Designing a miniprotein binder for a VRR-NUC domain-containing protein

The target was a VRR-NUC domain-containing protein from Candidatus Scalindua sp.

Target sequence, possibly one domain of the full protein: MKVEKNKLILSEAEIQHQIMEYLALIPKVVPKFWRQNTGAMKIEDRFIKFGETGTSDILGYMNDGKILAIEVKRPGENPTPEQLKFLRGIHKANGIAIIARRIEDVNMRLKMAGYLK

Starting binder sequence: NKISKAVEVLKKYGFSPTVATFALKEGIKNESLKEAVEEFVEALSKSMDPKTRKELYKELIKIVEE

Modelled complex:
């Protein structure tokens, strides 16, 4: 990808937005999805953490009730150990855990799991 | 071609060219372009206001029928 001249180089946020756009086009397969917020803030003399460390960027559920978790990365980048731990937990609970660097990754994974033809 | 024209319309309505192209090409693997456009627009029923969705449909079907 980066070796081709004049190609757009997408940020992680842009890739995430494209995946969100794609999910919006398959509501019969993924009825609900949302961007998950994680982080910390300082309130007085304490840090307040919201969301769990490693939680995937996009969460939702499939039309059969299984949880969907999508961790978004740029090409050549990998999930952190905490992000992998979260995804493995989703997989062990019979959820759909995806690492996606492009919308095709999501489509292919859903086809392999039998949700798309 | 018709897919390229449809993607230009979808771009006007805020879709990225990458997503629009992918969705239309996936749709026509098992159905006509008309059916793919109809499914694309139906998928937006909960995320796009009815007036805008109707206008988008009219523009897309015009291309299909050229």
């Amino acid at each position: 990808m980066k070796v081709e001249k004049n190609k757009l180089i997408l940020s992680e946020a842009e890739i995430q937005h494209q995946i969100m756009e794609y999910l919006a086009l398959i509501p019969k397969v993924v009825p609900k999805f949302w961007r998950q917020n994680t982080g910390a803030m300082k309130i007085e003399d304490r840090f307040i953490k919201f969301g769990e460390t490693g939680t995937s960027d996009i969460l939702g559920y499939m039309n059969d009730g299984k949880i969907l978790a999508i961790e978004v990365k740029r090409p050549g980048e990998n999930p952190t150990p905490e992000q992998l731990k979260f995804l493995r937990g989703i997989h062990k609970a019979n959820g759909i855990a995806i690492i996606a660097r492009r919308i095709e990754d999501v489509n292919m994974r859903l086809k392999m799991a039998g949700y798309l033809k | 071609n018709k897919i390229s024209k449809a993607v230009e319309v979808l771009k006007k309505y805020g879709f990225s060219p990458t997503v629009a192209t992918f969705a239309l090409k996936e749709g026509i693997k098992n159905e006509s372009l008309k059916e793919a456009v109809e499914e694309f627009v139906e998928a937006l029923s909960k995320s796009m206001d009815p007036k805008t969705r109707k206008e988008l449909y009219k523009e897309l079907i015009k291309i299909v029928e050229e």

All structures and binding outcomes described here were predicted by computer, and none was measured.

The first candidate carried Phe40→Tyr in the binder's third helix, where the phenylalanine lay against the target's Leu25. It was predicted to bind more tightly than the starting design, and the edit was kept. Tyr40 still touched Leu25, and the binder's Phe15 now reached that leucine too. The added hydroxyl made no evident bond to the target, so it may have helped by adjusting how the binder settled around Leu25.

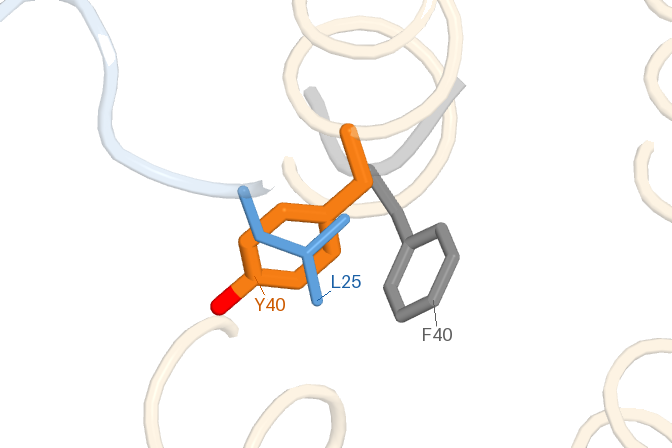
Phe40→Tyr beside the target's Leu25, with the old side chain in gray, the new one in orange and the target in blue. Only one of the repeated predictions is pictured each time, with dashes for its possible hydrogen bonds; the text counts only contacts that most of the models share.

Ala43→Asn changed a small residue in the same helix that rested on the target's Leu25 and Pro27. Predicted binding was much weaker than for the best design so far, and the edit was dropped. No reliable bound arrangement emerged. A larger, polar amide probably fitted poorly against these nonpolar side chains.

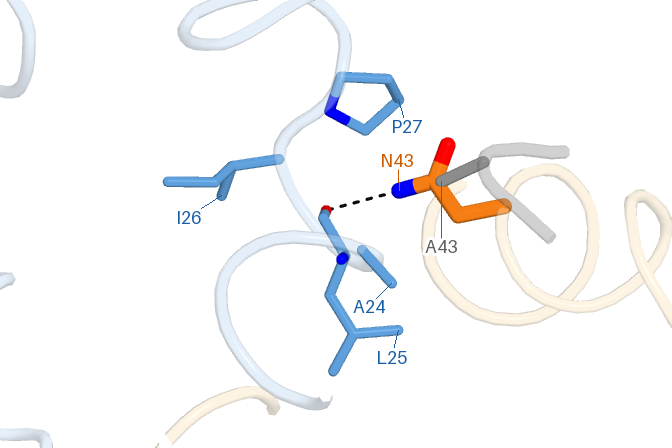
Ala43→Asn with the target's Ala24, Leu25, Ile26 and Pro27.

Phe15→Leu altered the binder loop leading into the second helix, where the ring touched the target's Glu21 and Leu25. This edit was predicted to improve binding greatly, and it joined Tyr40 in the best design so far. Leu15 kept the contact with Glu21 but no longer reached Leu25, while the binder's Asn30 gained a contact with the target's Lys117. The smaller hydrophobic side chain may have let the binder seat itself better overall.

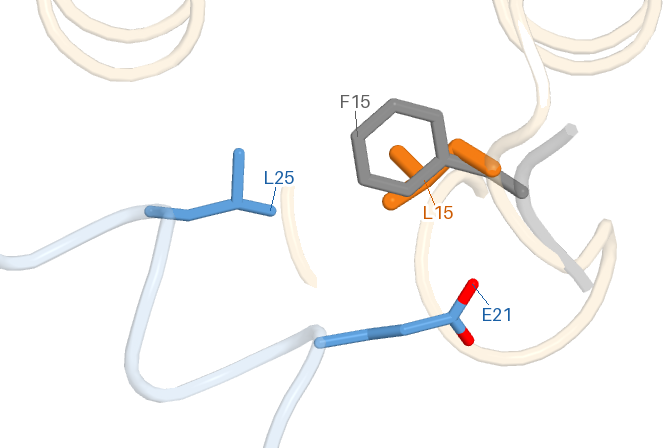
Phe15→Leu near the target's Glu21 and Leu25.

Ala43→Asn was then tried with Leu15 present, again replacing the methyl group that met the target's Leu25 and Pro27. The candidate scored far below the best design so far and was discarded. Asn43 touched both residues and formed a hydrogen bond to the backbone of Leu25, but the binder's Leu44 lost contact with Leu25, and its Asn30 with the target's Lys117. Making room for the amide apparently cost more than the new bond returned.

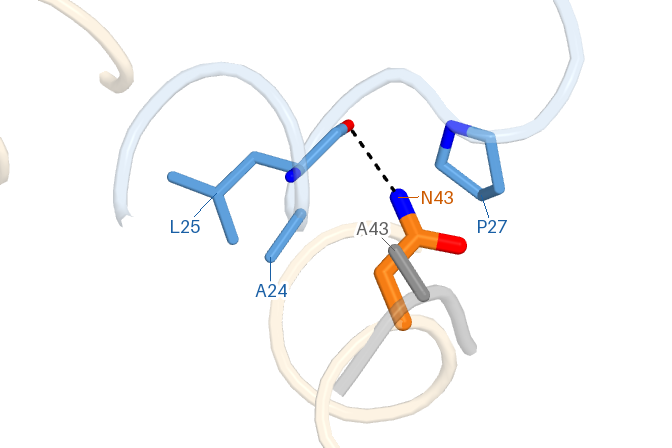
Ala43→Asn with the target's Ala24, Leu25 and Pro27.

In the binder's first helix, Leu10→Val shortened a side chain that had no consistent contact with the target. The edit was predicted to be severely damaging and was not kept. The complex could no longer be modelled with confidence. Interface contacts do not explain this, but Leu10 may support the binder's own fold, and valine is both smaller and less suited to a helix.

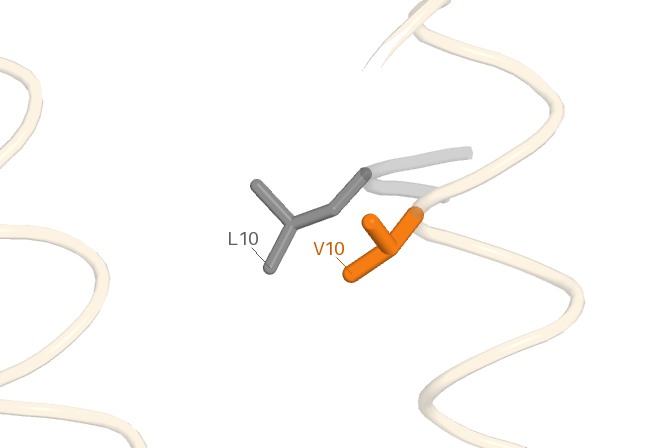
Leu10→Val, with no target residue near enough to be drawn.

Tyr40→Phe removed the hydroxyl from the binder ring lying on the target's Leu25, this time with Leu15 in place. The candidate was predicted to bind far more weakly, so tyrosine stayed. Phe40 still met Leu25, but the contact between the binder's Asn30 and the target's Lys117 disappeared. Tyrosine was thus preferred with either residue at binder position 15, perhaps through an effect on the binder's shape or seating.

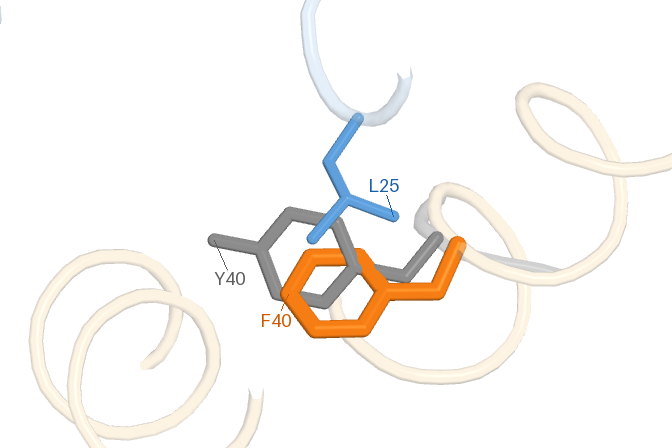
Tyr40→Phe beside the target's Leu25.

Ser45→Pro fell in the binder's third helix, at a residue that made no lasting contact with the target. It was predicted to impair binding heavily and was rejected. Pro45 did not engage the target either. Proline lacks the backbone hydrogen that helical bonding needs, so it probably disturbed the helix carrying Tyr40, Ala43 and Leu44.

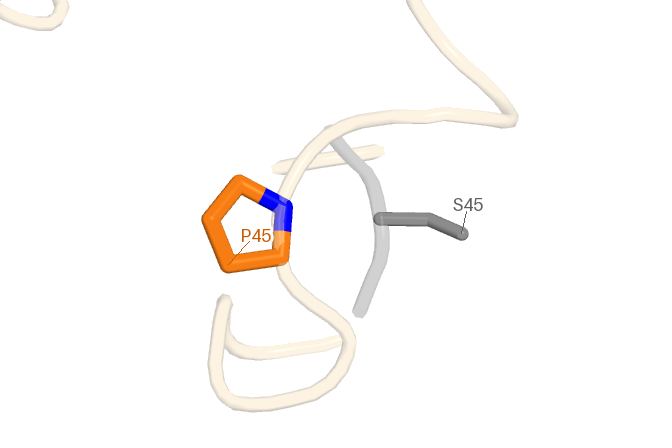
Ser45→Pro, with the old binder laid onto the new pose and no target residue near enough to be drawn.

Ala43→Val put a branched, nonpolar side chain where the binder's alanine touched the target's Leu25 and Pro27. Predicted binding was far weaker than for the best design so far, and alanine remained. Val43 met Pro27 but lost Leu25. Since valine and asparagine both fared badly, size seemed a likelier obstacle than polarity alone.

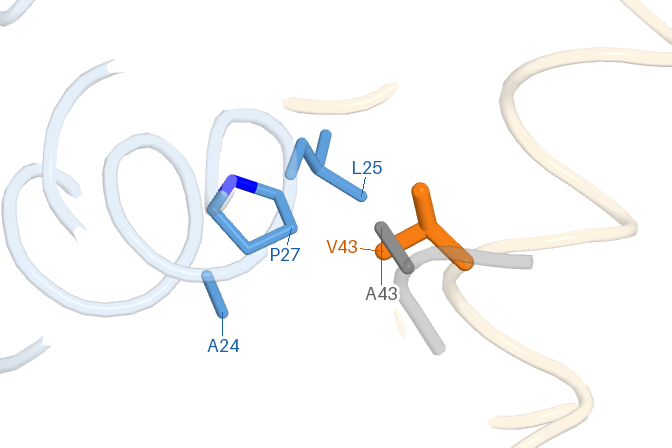
Ala43→Val with the target's Ala24, Leu25 and Pro27.

In the binder's second helix, Val19→Lys replaced a residue nestled among the target's Gln18, Glu21 and Tyr22. This candidate scored well below the best design so far, a large loss, and was set aside. It yielded no dependable docking. Although lysine could in principle pair with Glu21, its long, charged side chain probably did not fit a space that suited compact valine.

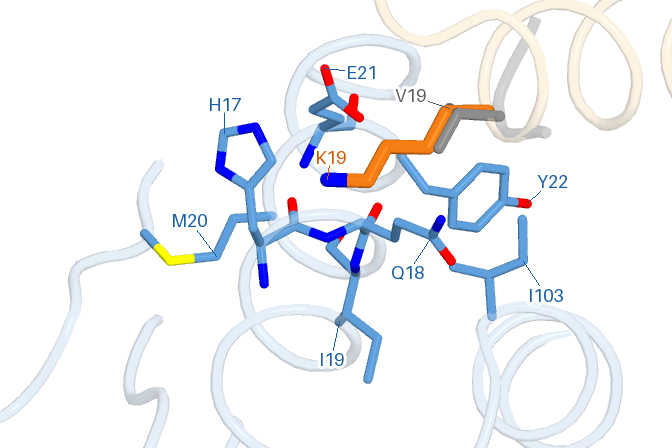
Val19→Lys, with the variant laid onto the earlier design's pose, among target residues including Gln18, Glu21, Tyr22 and Ile103.

Ser16→Ala changed a binder loop residue that hydrogen-bonded to the target's Glu21 through both its backbone and its side chain. The candidate was predicted to bind more weakly and was not carried forward. Ala16 kept the backbone bond and touched the target's Gln18, but the side-chain bond was gone, as was the contact from the binder's Asn30 to the target's Lys117. The loop may benefit from a polar side chain at this point.

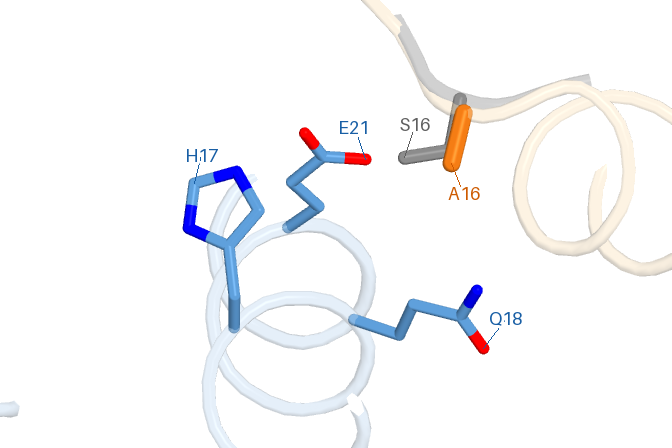
Ser16→Ala near the target's His17, Gln18 and Glu21.

Phe22→Ile replaced a ring in the binder's second helix that lay against the target's Tyr22, Ile103, Glu104 and Asn107. The edit was predicted to be highly damaging, so phenylalanine was retained. Where the binder would sit became uncertain. Isoleucine is also hydrophobic, but its branched shape probably could not cover this patch as a flat ring did.

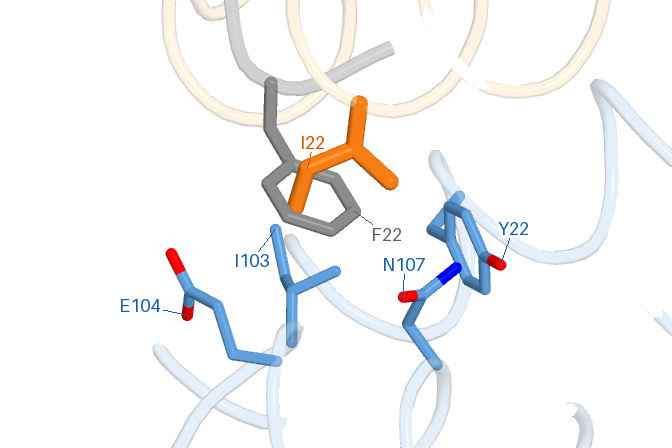
Phe22→Ile with the target's Tyr22, Ile103, Glu104 and Asn107.

Ala43→Phe introduced an aromatic ring at the binder's contact with the target's Leu25 and Pro27. It was predicted to impair binding severely and was abandoned. No trustworthy complex was obtained, consistent with the idea that this spot had little room for anything beyond a methyl group.

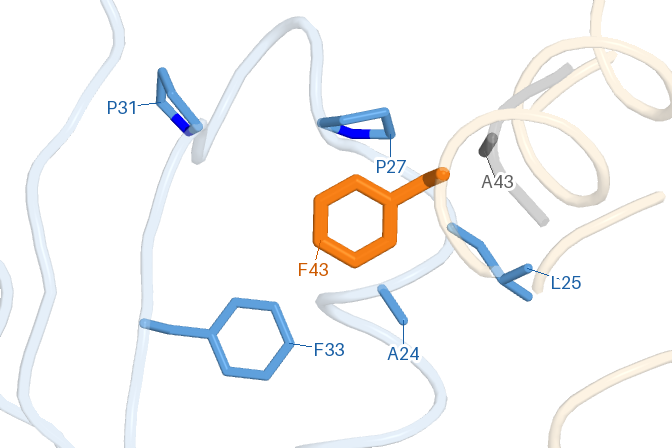
Ala43→Phe with the target's Ala24, Leu25, Pro27, Pro31 and Phe33.

Phe22→Leu offered a different aliphatic side chain in place of the binder ring on the target's Tyr22, Ile103, Glu104 and Asn107. The candidate was predicted to bind much more weakly, and the edit was not adopted. Leu22 touched all the same residues, and the binder's Thr18 even gained a contact with the target's Ile103. The contacts alone therefore did not account for the loss. Phenylalanine may simply have filled the site more closely.

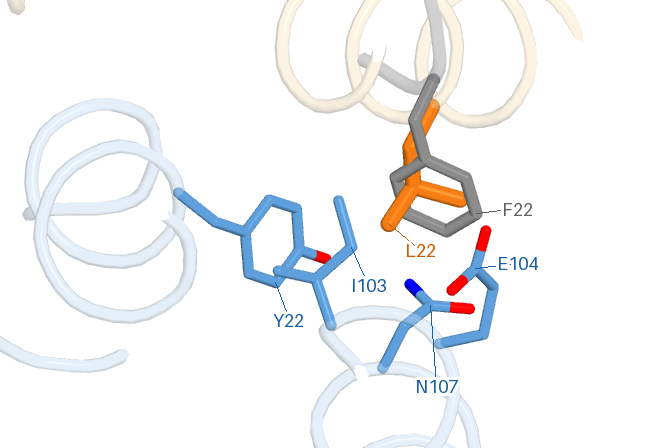
Phe22→Leu with the target's Tyr22, Ile103, Glu104 and Asn107.

Ser16→Asn exchanged the binder serine that hydrogen-bonded to the target's Glu21 for another small polar residue. The edit was predicted to be tolerated, with about the same binding, and the best design so far kept serine. Asn16 only grazed the target's Gln18 and Glu21, so the hydrogen bonds to Glu21 were apparently dispensable. Serine and asparagine are both good at capping the start of a helix, which alanine is not, and this could explain the pattern just ahead of the binder's second helix.

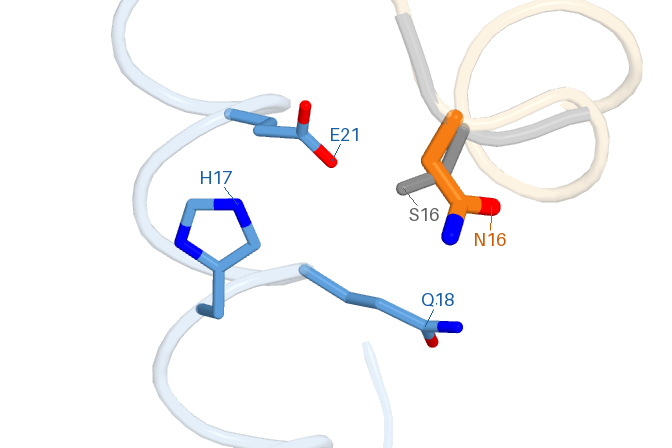
Ser16→Asn near the target's His17, Gln18 and Glu21.

Phe22→Trp enlarged the binder ring that contacted the target's Tyr22, Ile103, Glu104 and Asn107. The candidate scored far below the best design so far and was rejected. Its placement on the target was unreliable. Together with the isoleucine and leucine results, this suggested that the site needed phenylalanine's particular size and shape, beyond being hydrophobic or aromatic.

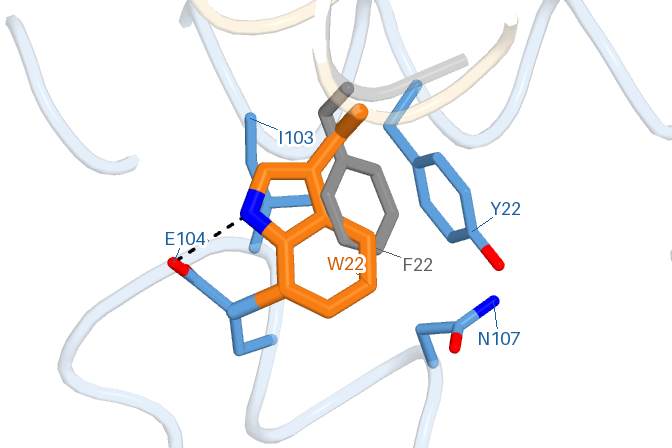
Phe22→Trp with the target's Tyr22, Ile103, Glu104 and Asn107.

Val19→Tyr placed a large ring where the binder's valine sat among the target's Gln18, Glu21 and Tyr22. Predicted binding was much weaker, and valine stayed. As with lysine, no convincing bound structure resulted. These chemically different replacements were both longer than valine, which pointed to crowding as a shared cause.

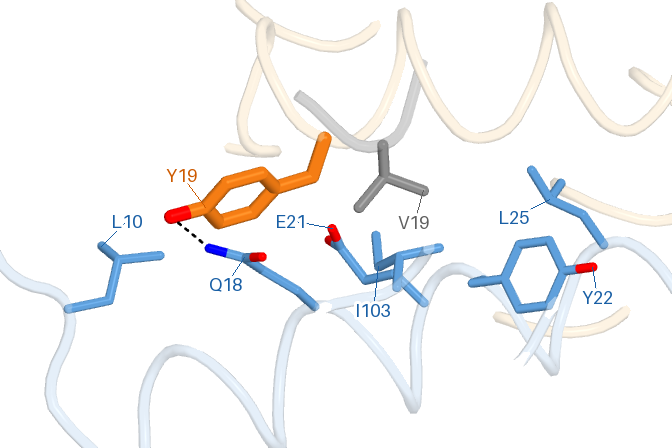
Val19→Tyr among target residues including Gln18, Glu21, Tyr22, Leu25 and Ile103.

The best design overall carried Phe40→Tyr + Phe15→Leu. It was predicted to bind far more tightly than the starting design, and its interface was modelled with confidence.

Final binder sequence: NKISKAVEVLKKYGLSPTVATFALKEGIKNESLKEAVEEYVEALSKSMDPKTRKELYKELIKIVEE

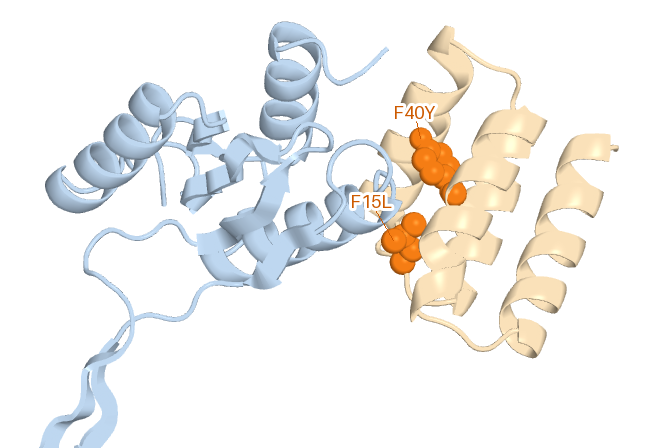
The whole final complex, with the target in pale blue, the binder in pale orange and the side chains that differ from the start as orange spheres.

For this target, the predictions favored a close fit over added bulk. In the binder's second helix, they called for compact valine at position 19 against the target's Gln18, Glu21 and Tyr22, and phenylalanine at position 22 against the target's Tyr22, Ile103, Glu104 and Asn107. In the third helix, Tyr40, Ala43 and Leu44 gathered around the target's Leu25, with tyrosine preferred over phenylalanine at 40 and tiny alanine preferred at 43. The loop did best with leucine at 15, beside the target's Glu21, and a small polar residue, serine or asparagine, at 16. The binder's Glu26 also formed a salt bridge with the target's Lys111, and its Thr18 and Asn30 touched the target's Gln18 and Lys117, respectively, though these positions and Leu44 were never edited.

The predictions argued against larger side chains at binder positions 19 and 43, aliphatic or oversized replacements at 22, and alanine at 16. They also disfavored valine at 10 and proline at 45, changes away from the interface that probably unsettled the helices holding the contact residues in place.